# Binder design against a Campylobacter jejuni DUF4760 protein

The target is a DUF4760 domain-containing protein from Campylobacter jejuni.

Target sequence: ARDYTREQQNIKEKKGDEEILKKIKDKNNPELERSIIMMMNYFEILQTFFENNRIDENIIMEHFAYMIKNIIGRYDCYLNSDDFKKNNPLGLKKLMALKNRCDIYIQKHNSY

Starting minibinder sequence: MKEAFIEFLAGGSSSEVRKFAIRSLRKFLEHVRSYLTDEEFKEFDKEIEDFAKSHKENTEKDISQVFKILLKILKLKEKKKSERQ

In silico complex, binder last:
């Protein structure tokens, strides 16, 4: 039987990250990167709405918390890249704050 | 559902994630129905239906469109709240 160690998990995560980054930067599919950036821009706007107490947070979280959390998590390596940070210096902070809001909501409601 | 998100997290495309996103948007529209005029509701309902019937794109583009519509609804709701104050 194969034993999974912490080092083996790290190797799998690095390979997954490399594959996602290759897809995002594929010159034959520039639409993917544009779609990711636009999606993250919408998430940043949503976080701004929450920060300004403009909306009832629970209305959004009830329907979208799990999806938002998983999308931000999927692209974590891209969002932490120098390319993304250079072009969006405050964006990563807002996205991580939004992910944390989603995590808190999910934990409180056990909606897995 | 678990399998759809595992495939999505591994970089794949998933029609189930698209369906879930659209369903979530419909539920949200119904949740805020009381803040909308009949005309506003009909316009958003038509926009969501037209998107649901549209040609599938990659998952990320489809999700971006869902949140674009969501933010349109939120901005209108915020405008109405501000006008009442």
């Amino acid at each position: 039987a194969r034993d999974y160690t912490r080092e083996q998990q790290n190797i799998k995560e690095k390979k997954g990250d490399e594959e996602i980054l290759k897809k995002i930067k594929d010159k034959n599919n520039p639409e993917l990167e544009r779609s990711i950036i636009m999606m993250m821009n919408y998430f940043e706007i949503l976080q701004t709405f929450f920060e300004n107490n403009r909306i009832d947070e629970n209305i959004i979280m009830e329907h979208f918390a799990y999806m938002i959390k998983n999308i931000i998590g999927r692209y974590d390596c891209y969002l932490n890249s120098d390319d993304f940070k250079k072009n969006n210096p405050l964006g990563l902070k807002k996205l991580m704050a939004l992910k944390n809001r989603c995590d808190i909501y999910i934990q409180k409601h056990n909606s897995y | 559902m678990k399998e759809a998100f595992i495939e999505f997290l591994a970089g794949g495309s998933s029609s189930e994630v698209r369906k879930f996103a659209i369903r979530s948007l419909r539920k949200f529209l119904e949740h805020v129905r009381s803040y909308l005029t009949d005309e506003e509701f009909k316009e958003f309902d038509k926009e969501i239906e037209d998107f649901a019937k549209s040609h599938k794109e990659n998952t990320e583009k489809d999700i971006s469109q869902v949140f674009k519509i969501l933010l349109k609804i939120l901005k209108l709701k915020e405008k109405k709240k501000s006008e009442r104050q």

All structures and effects on binding here are computed predictions, not measurements.

Variant 1. The binder with methionine in place of Leu70 is predicted to outbind the starting design. On binder helix 4, leucine lies against target Phe64, while methionine also reaches target Leu46. The longer, flexible side chain probably fills this hydrophobic space better. This variant becomes the baseline.

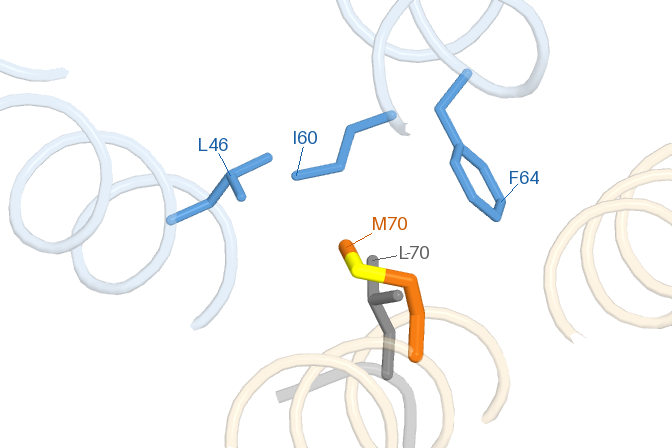
Methionine (orange) in place of binder Leu70 (gray), with target Leu46, Ile60 and Phe64 (blue). Only one of the repeated predictions is pictured each time, with dashes for its possible hydrogen bonds; the discussion ignores those that don't recur across predictions.

Variant 2. With valine in place of Leu71, predicted affinity for the target decreases. Leucine on helix 4 spans target Tyr42, Ile45 and Leu46, but valine falls short of Leu46. Its shorter reach and lower helix propensity may both matter. The baseline keeps leucine.

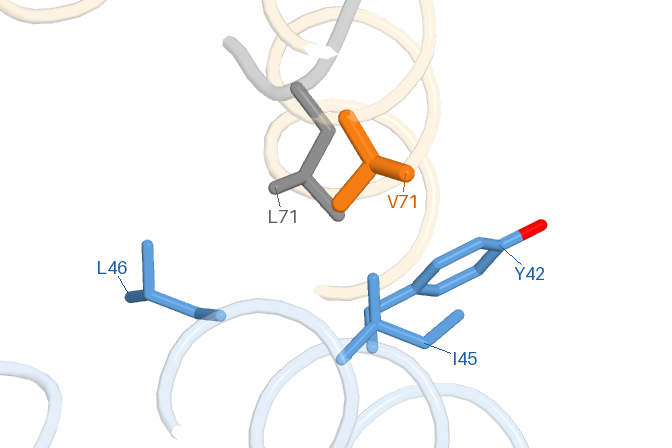
Valine in place of binder Leu71, with target Tyr42, Ile45 and Leu46.

Variant 3. As a result of glutamate in place of Lys27, methionine in place of Ile63, tyrosine in place of Phe67 and proline in place of Glu78, much predicted affinity is lost. The binder can no longer be placed reliably, so explanations are tentative. Tyrosine could bury a hydroxyl among target Phe43, Phe64, Met67 and Ile68, and proline could disrupt helix 4. None is kept.

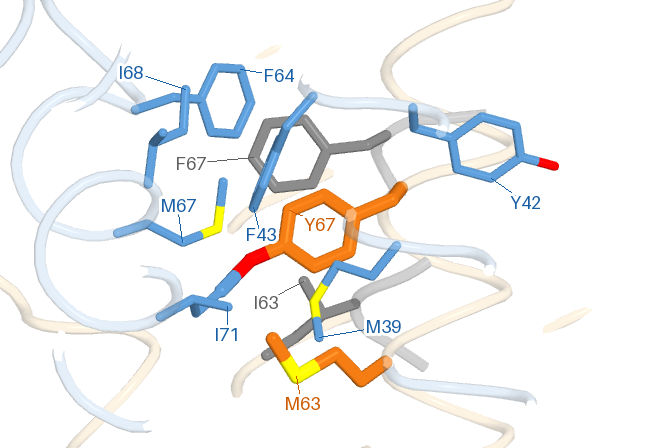
Tyrosine and methionine in place of binder Phe67 and Ile63, with target Met39, Phe43, Phe64 and Ile71.

Variant 4. With methionine in place of Phe5, tyrosine in place of Phe8, alanine in place of Leu9 and alanine in place of Ser64, the modelled bond with the target is stronger than in the baseline. On helix 1, Met5 adds target Tyr66, Tyr8 adds target Ile71, and Ala9 trades target Arg74 for Asn70. On helix 4, Ala64 gives up serine's hydrogen bonds but stays against target Met38, Met39 and Tyr42, which plausibly suit a nonpolar residue. No single replacement can be credited, and all four enter the baseline.

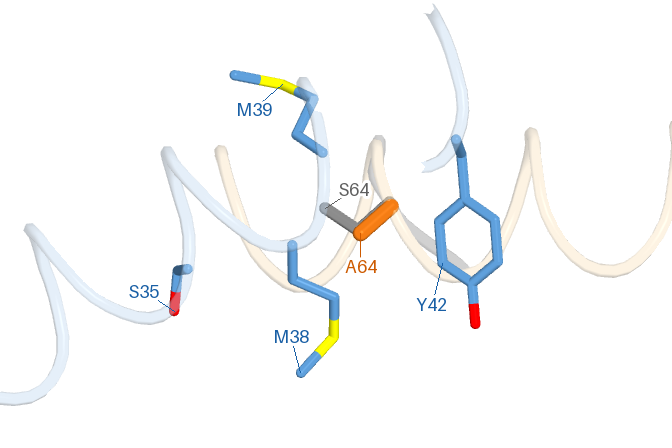
Alanine in place of binder Ser64, with target Ser35, Met38, Met39 and Tyr42.

Variant 5. The binder with glutamine in place of Glu3 is expected to match the baseline. Neither residue makes lasting contact with the target from this helix 1 site, so the charge appears unimportant. Glu3 stays.

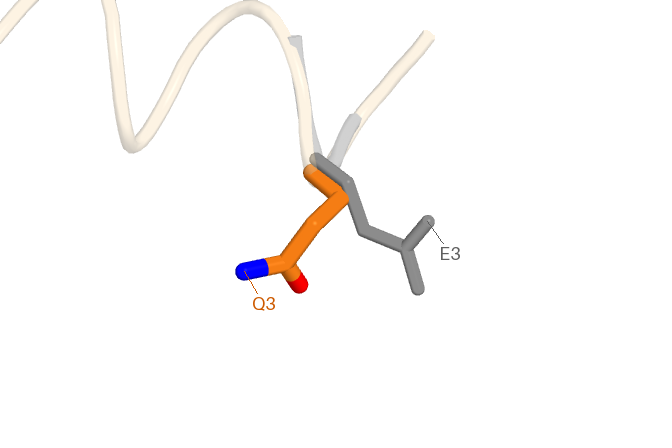
Glutamine in place of binder Glu3, with no target residue near enough to draw.

Variant 6. Given aspartate in place of Tyr8, isoleucine in place of Ser24, leucine in place of Lys61 and isoleucine in place of Val66, affinity is predicted to fall. Asp8 loses the ring's hold on target Ile71 and Arg74, and Ile24 lacks the hydroxyl that bonds to the backbone of target His63. The binder also shifts position. These losses may outweigh the new contact of Leu61 with target Met38, and the baseline stands.

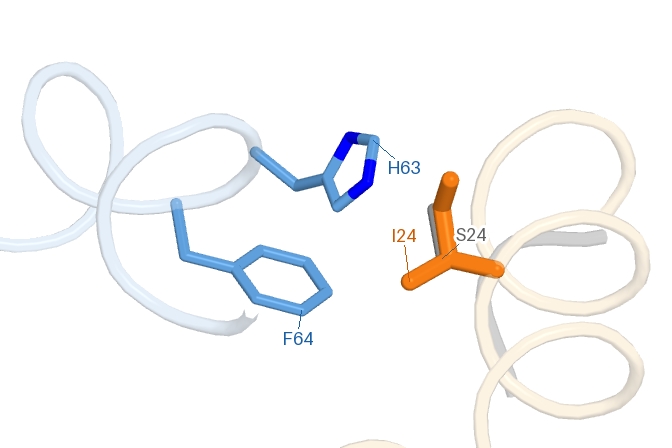
Isoleucine in place of binder Ser24, with target His63 and Phe64 and the old binder overlaid on the new pose.

Variant 7. With asparagine in place of Gly11, predicted affinity is neither gained nor lost. Either loop residue only grazes the target. Nearby hydrogen bonds rearrange, perhaps evenly: binder Tyr8 and Gly12 release target Arg74, binder Ala9 picks it up, and Tyr8 bonds to target Tyr75. Glycine is retained.

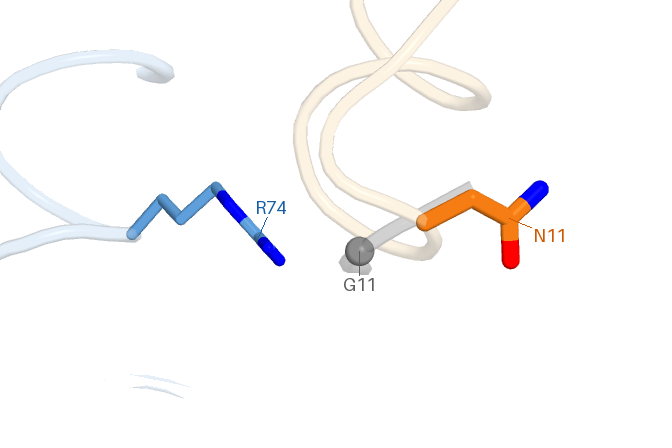
Asparagine in place of binder Gly11, with target Arg74 and the old binder overlaid on the new pose.

Variant 8. In the variant with leucine in place of each of Phe20, Phe28 and Ala64, and glycine in place of Val32, the computed bond is far weaker than in the baseline. On helix 2, Phe28 covers target Ile59, His63 and Phe64, whereas leucine meets only target Ile60. Gly32 loses target Ile59 and may loosen the helix. Leu64 adds target Ser35 but may crowd binder Asn58 and Glu60, which lose contacts with it. All four are discarded.

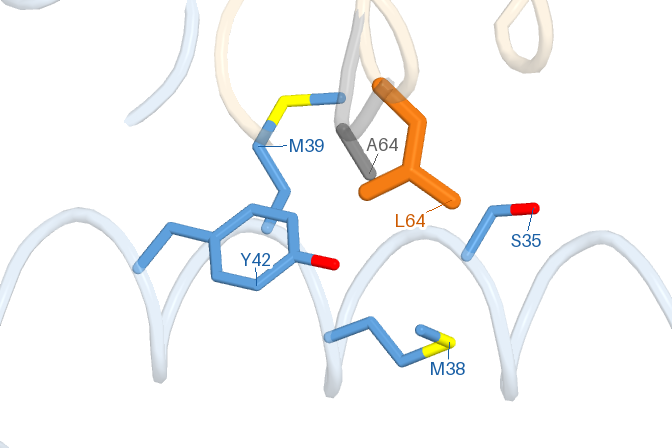
Leucine in place of binder Ala64, with target Ser35, Met38, Met39 and Tyr42.

Variant 9. The binder with glutamate in place of Tyr8, valine in place of Ile63, methionine in place of Phe67 and glutamate in place of Lys77 is predicted to underperform the baseline. Like aspartate, Glu8 finds no stable partner, suggesting that target Arg74 favors a ring over an opposite charge here. Met67 on the binder keeps target Phe43 but exchanges target Phe64 and Ile68 for Tyr42 and Leu46. Either change could contribute, and the baseline is unchanged.

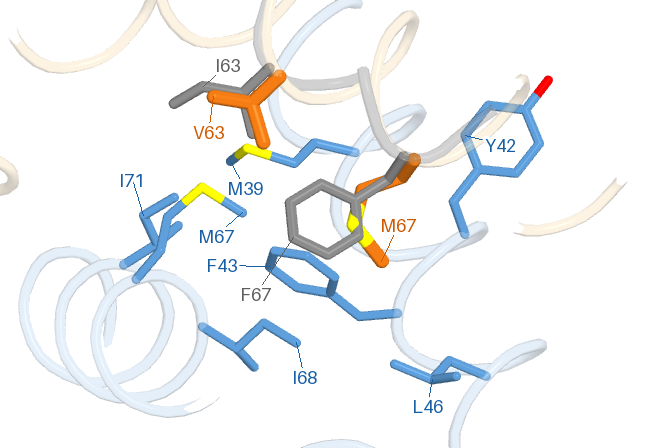
Methionine and valine in place of binder Phe67 and Ile63, with target Met39, Tyr42, Phe43 and Leu46.

Variant 10. With glutamine in place of His31, leucine in place of Glu60, tryptophan in place of Lys68 and tyrosine in place of Leu74, affinity is expected to drop sharply. Leu60 preserves glutamate's packing but cannot hydrogen bond to target Tyr75. Tyr74 leaves target Phe49 and bonds to the backbone of target Asp56, Gln31 adds a hydrogen bond to target Glu62, and Trp68 stays on target Tyr42. These mixed changes do not readily explain so large a drop. None is carried forward.

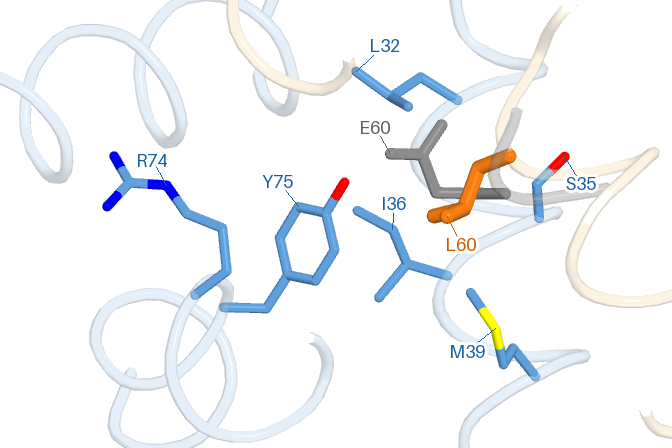
Leucine in place of binder Glu60, with target Leu32, Ile36, Met39 and Tyr75.

Variant 11. Glutamine in place of Ala10 brings neither gain nor loss of predicted affinity. Alanine brushes target Gly16 and glutamine brushes target Gln9, so this helix 1 position seems peripheral. Alanine stays.

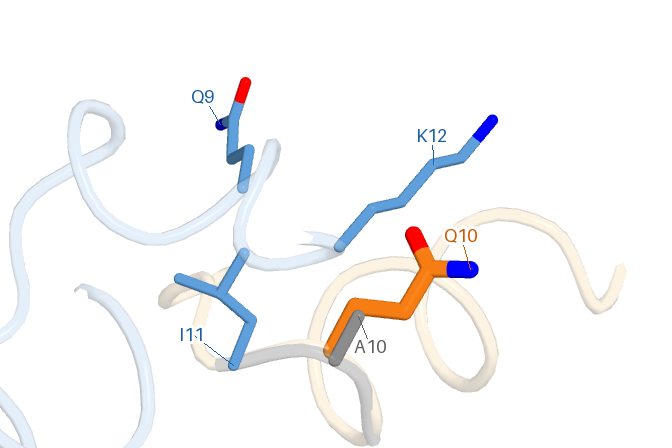
Glutamine in place of binder Ala10, with target Gln9, Ile11 and Lys12.

Variant 12. In the variant with histidine in place of Phe67, the predicted bond is far weaker than in the baseline. Phenylalanine on helix 4 nestles among target Phe43, Phe64 and Ile68, while histidine leaves the binder's placement uncertain. A smaller, polar ring is probably costly to bury in this hydrophobic pocket. Phe67 is kept.

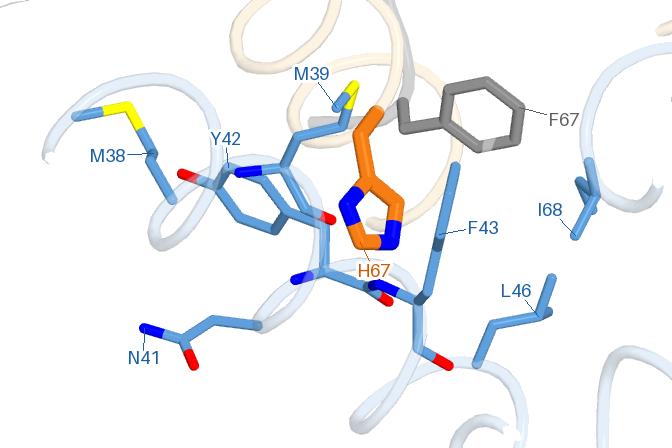
Histidine in place of binder Phe67, overlaid on the baseline pose, with target Tyr42, Phe43, Leu46 and Ile68.

Variant 13. The binder with phenylalanine in place of Lys77 is computed to match the baseline. Lysine on helix 4 skims target Ile59, and the ring settles against target Ile55 and Ile59. Binder Phe28 meanwhile moves from target Ile59 to Ile60, so packing may be redistributed more than added. Lysine remains.

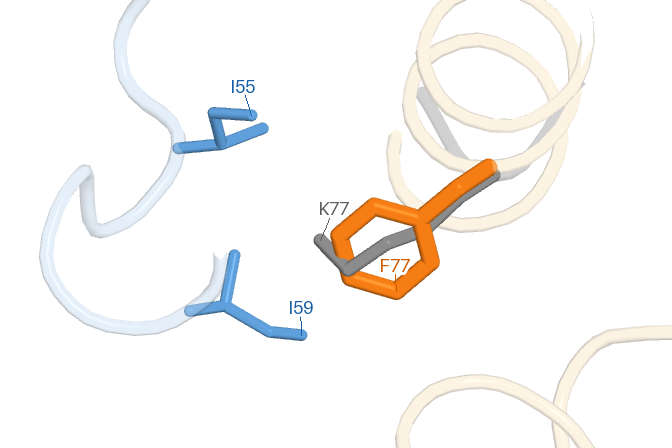
Phenylalanine in place of binder Lys77, with target Ile55 and Ile59.

Variant 14. Given tryptophan in place of Phe28, serine in place of Asn58, valine in place of Lys61 and glutamate in place of Lys68, predicted affinity decreases. Trp28 swaps target His63 for Ile60, and Ser58 drops the loop's hydrogen bond to target Ser35. Glu68 still rests on target Tyr42. Val61 removes a positive charge near target Arg34, but any relief seems insufficient. The baseline holds.

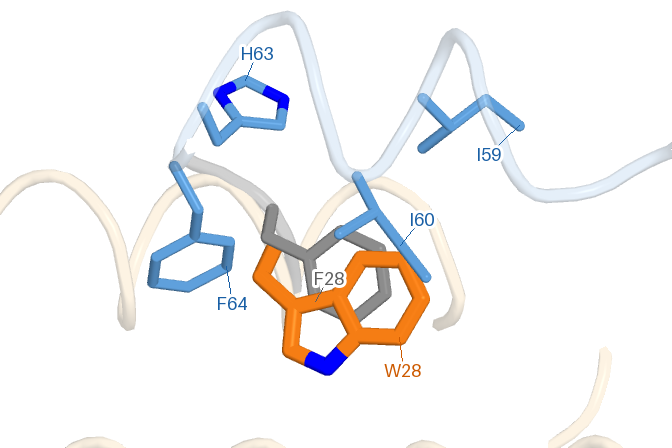
Tryptophan in place of binder Phe28, with target Ile59, Ile60, His63 and Phe64.

Variant 15. As a result of alanine in place of Glu60, glutamine in place of Lys61 and valine in place of both Ile63 and Leu71, modelled affinity is lost. Ala60 gives up target Ile36 and Tyr75, Val63 loses target Ile71, and Val71 retains only target Tyr42. Thinner packing along helix 4 is a likely cause, consistent with variant 2. The replacements are dropped.

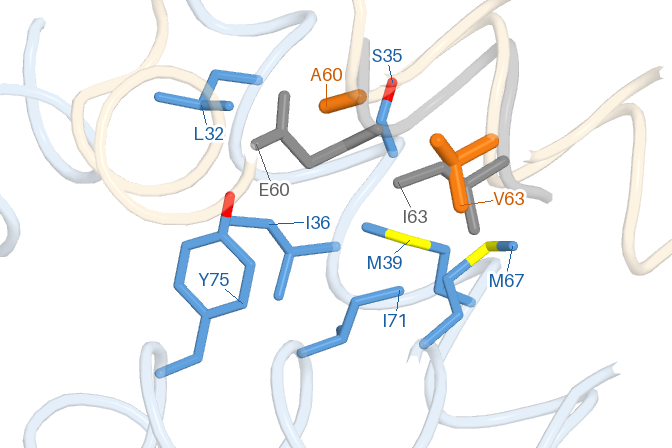
Alanine and valine in place of binder Glu60 and Ile63, with target Leu32, Met39, Ile71 and Tyr75.

Variant 16. With leucine in place of Ala21, glutamate in place of Leu71, serine in place of Lys77 and asparagine in place of Glu78, the expected bond is much weaker than in the baseline. Glu71 loses target Leu46 and puts a charge against target Tyr42 and Ile45, a plausible penalty that is not isolated here. Leu21 stays on target Met67, and Asn78 gains a hydrogen bond to the backbone of target Arg54. None is adopted.

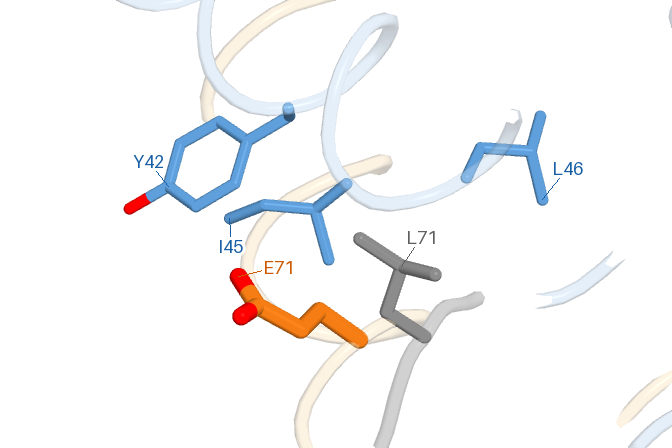
Glutamate in place of binder Leu71, with target Tyr42, Ile45 and Leu46.

Variant 17. The binder with tyrosine in place of Lys2, arginine in place of both Met5 and Glu60, and valine in place of Ala64 is predicted to fall far below the baseline. Tyr2 loses target Tyr112, Arg5 leaves target Tyr66 and Met67, and Arg60 loses target Ile36, Met39 and Tyr75. Arginine probably suits these largely nonpolar patches poorly, though the bulk of Val64 may also count. The baseline is retained.

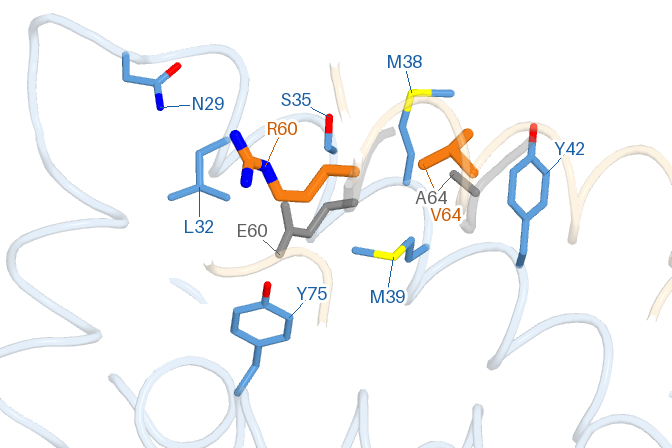
Arginine and valine in place of binder Glu60 and Ala64, with target Leu32, Ser35, Met39, Tyr42 and Tyr75.

The best design overall is variant 4, predicted to bind far better than the start. It carries Met70 from variant 1 together with Met5, Tyr8, Ala9 and Ala64.

Final sequence: MKEAMIEYAAGGSSSEVRKFAIRSLRKFLEHVRSYLTDEEFKEFDKEIEDFAKSHKENTEKDIAQVFKIMLKILKLKEKKKSERQ

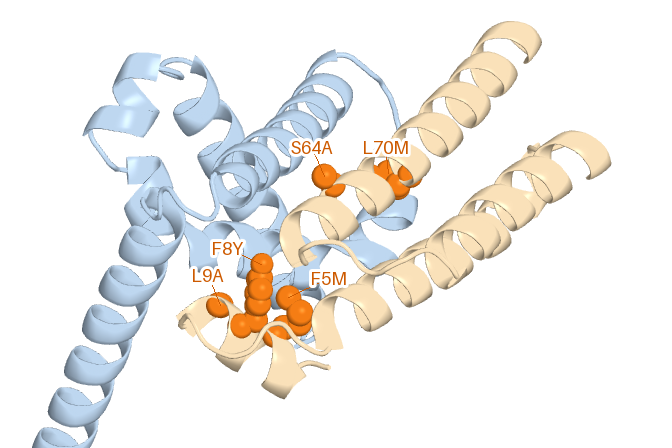
The final complex, with the target pale blue, the binder pale orange and side chains that differ from the start as orange spheres.

The predictions favor a well-filled hydrophobic face on binder helix 4. Single replacements give the firmest evidence: phenylalanine at 67 among target Phe43, Phe64 and Ile68, methionine at 70 bridging target Leu46 and Phe64, and leucine at 71 reaching target Leu46.

More tentatively, combined replacements favor a small alanine at binder position 64, glutamate at 60 bonding to target Tyr75, phenylalanine at 28 over target Ile59 and His63, methionine at 5 against target Tyr66, and an aromatic ring at 8 beside target Arg74. Binder positions 3, 10, 11 and 77 tolerate the single replacements tried, without benefit. The predictions argue against histidine at 67 and valine at 71 and, less directly, against acidic residues at 8 or 71, arginine at 5 or 60, extra bulk at 64, and new proline or glycine within the contacting helices.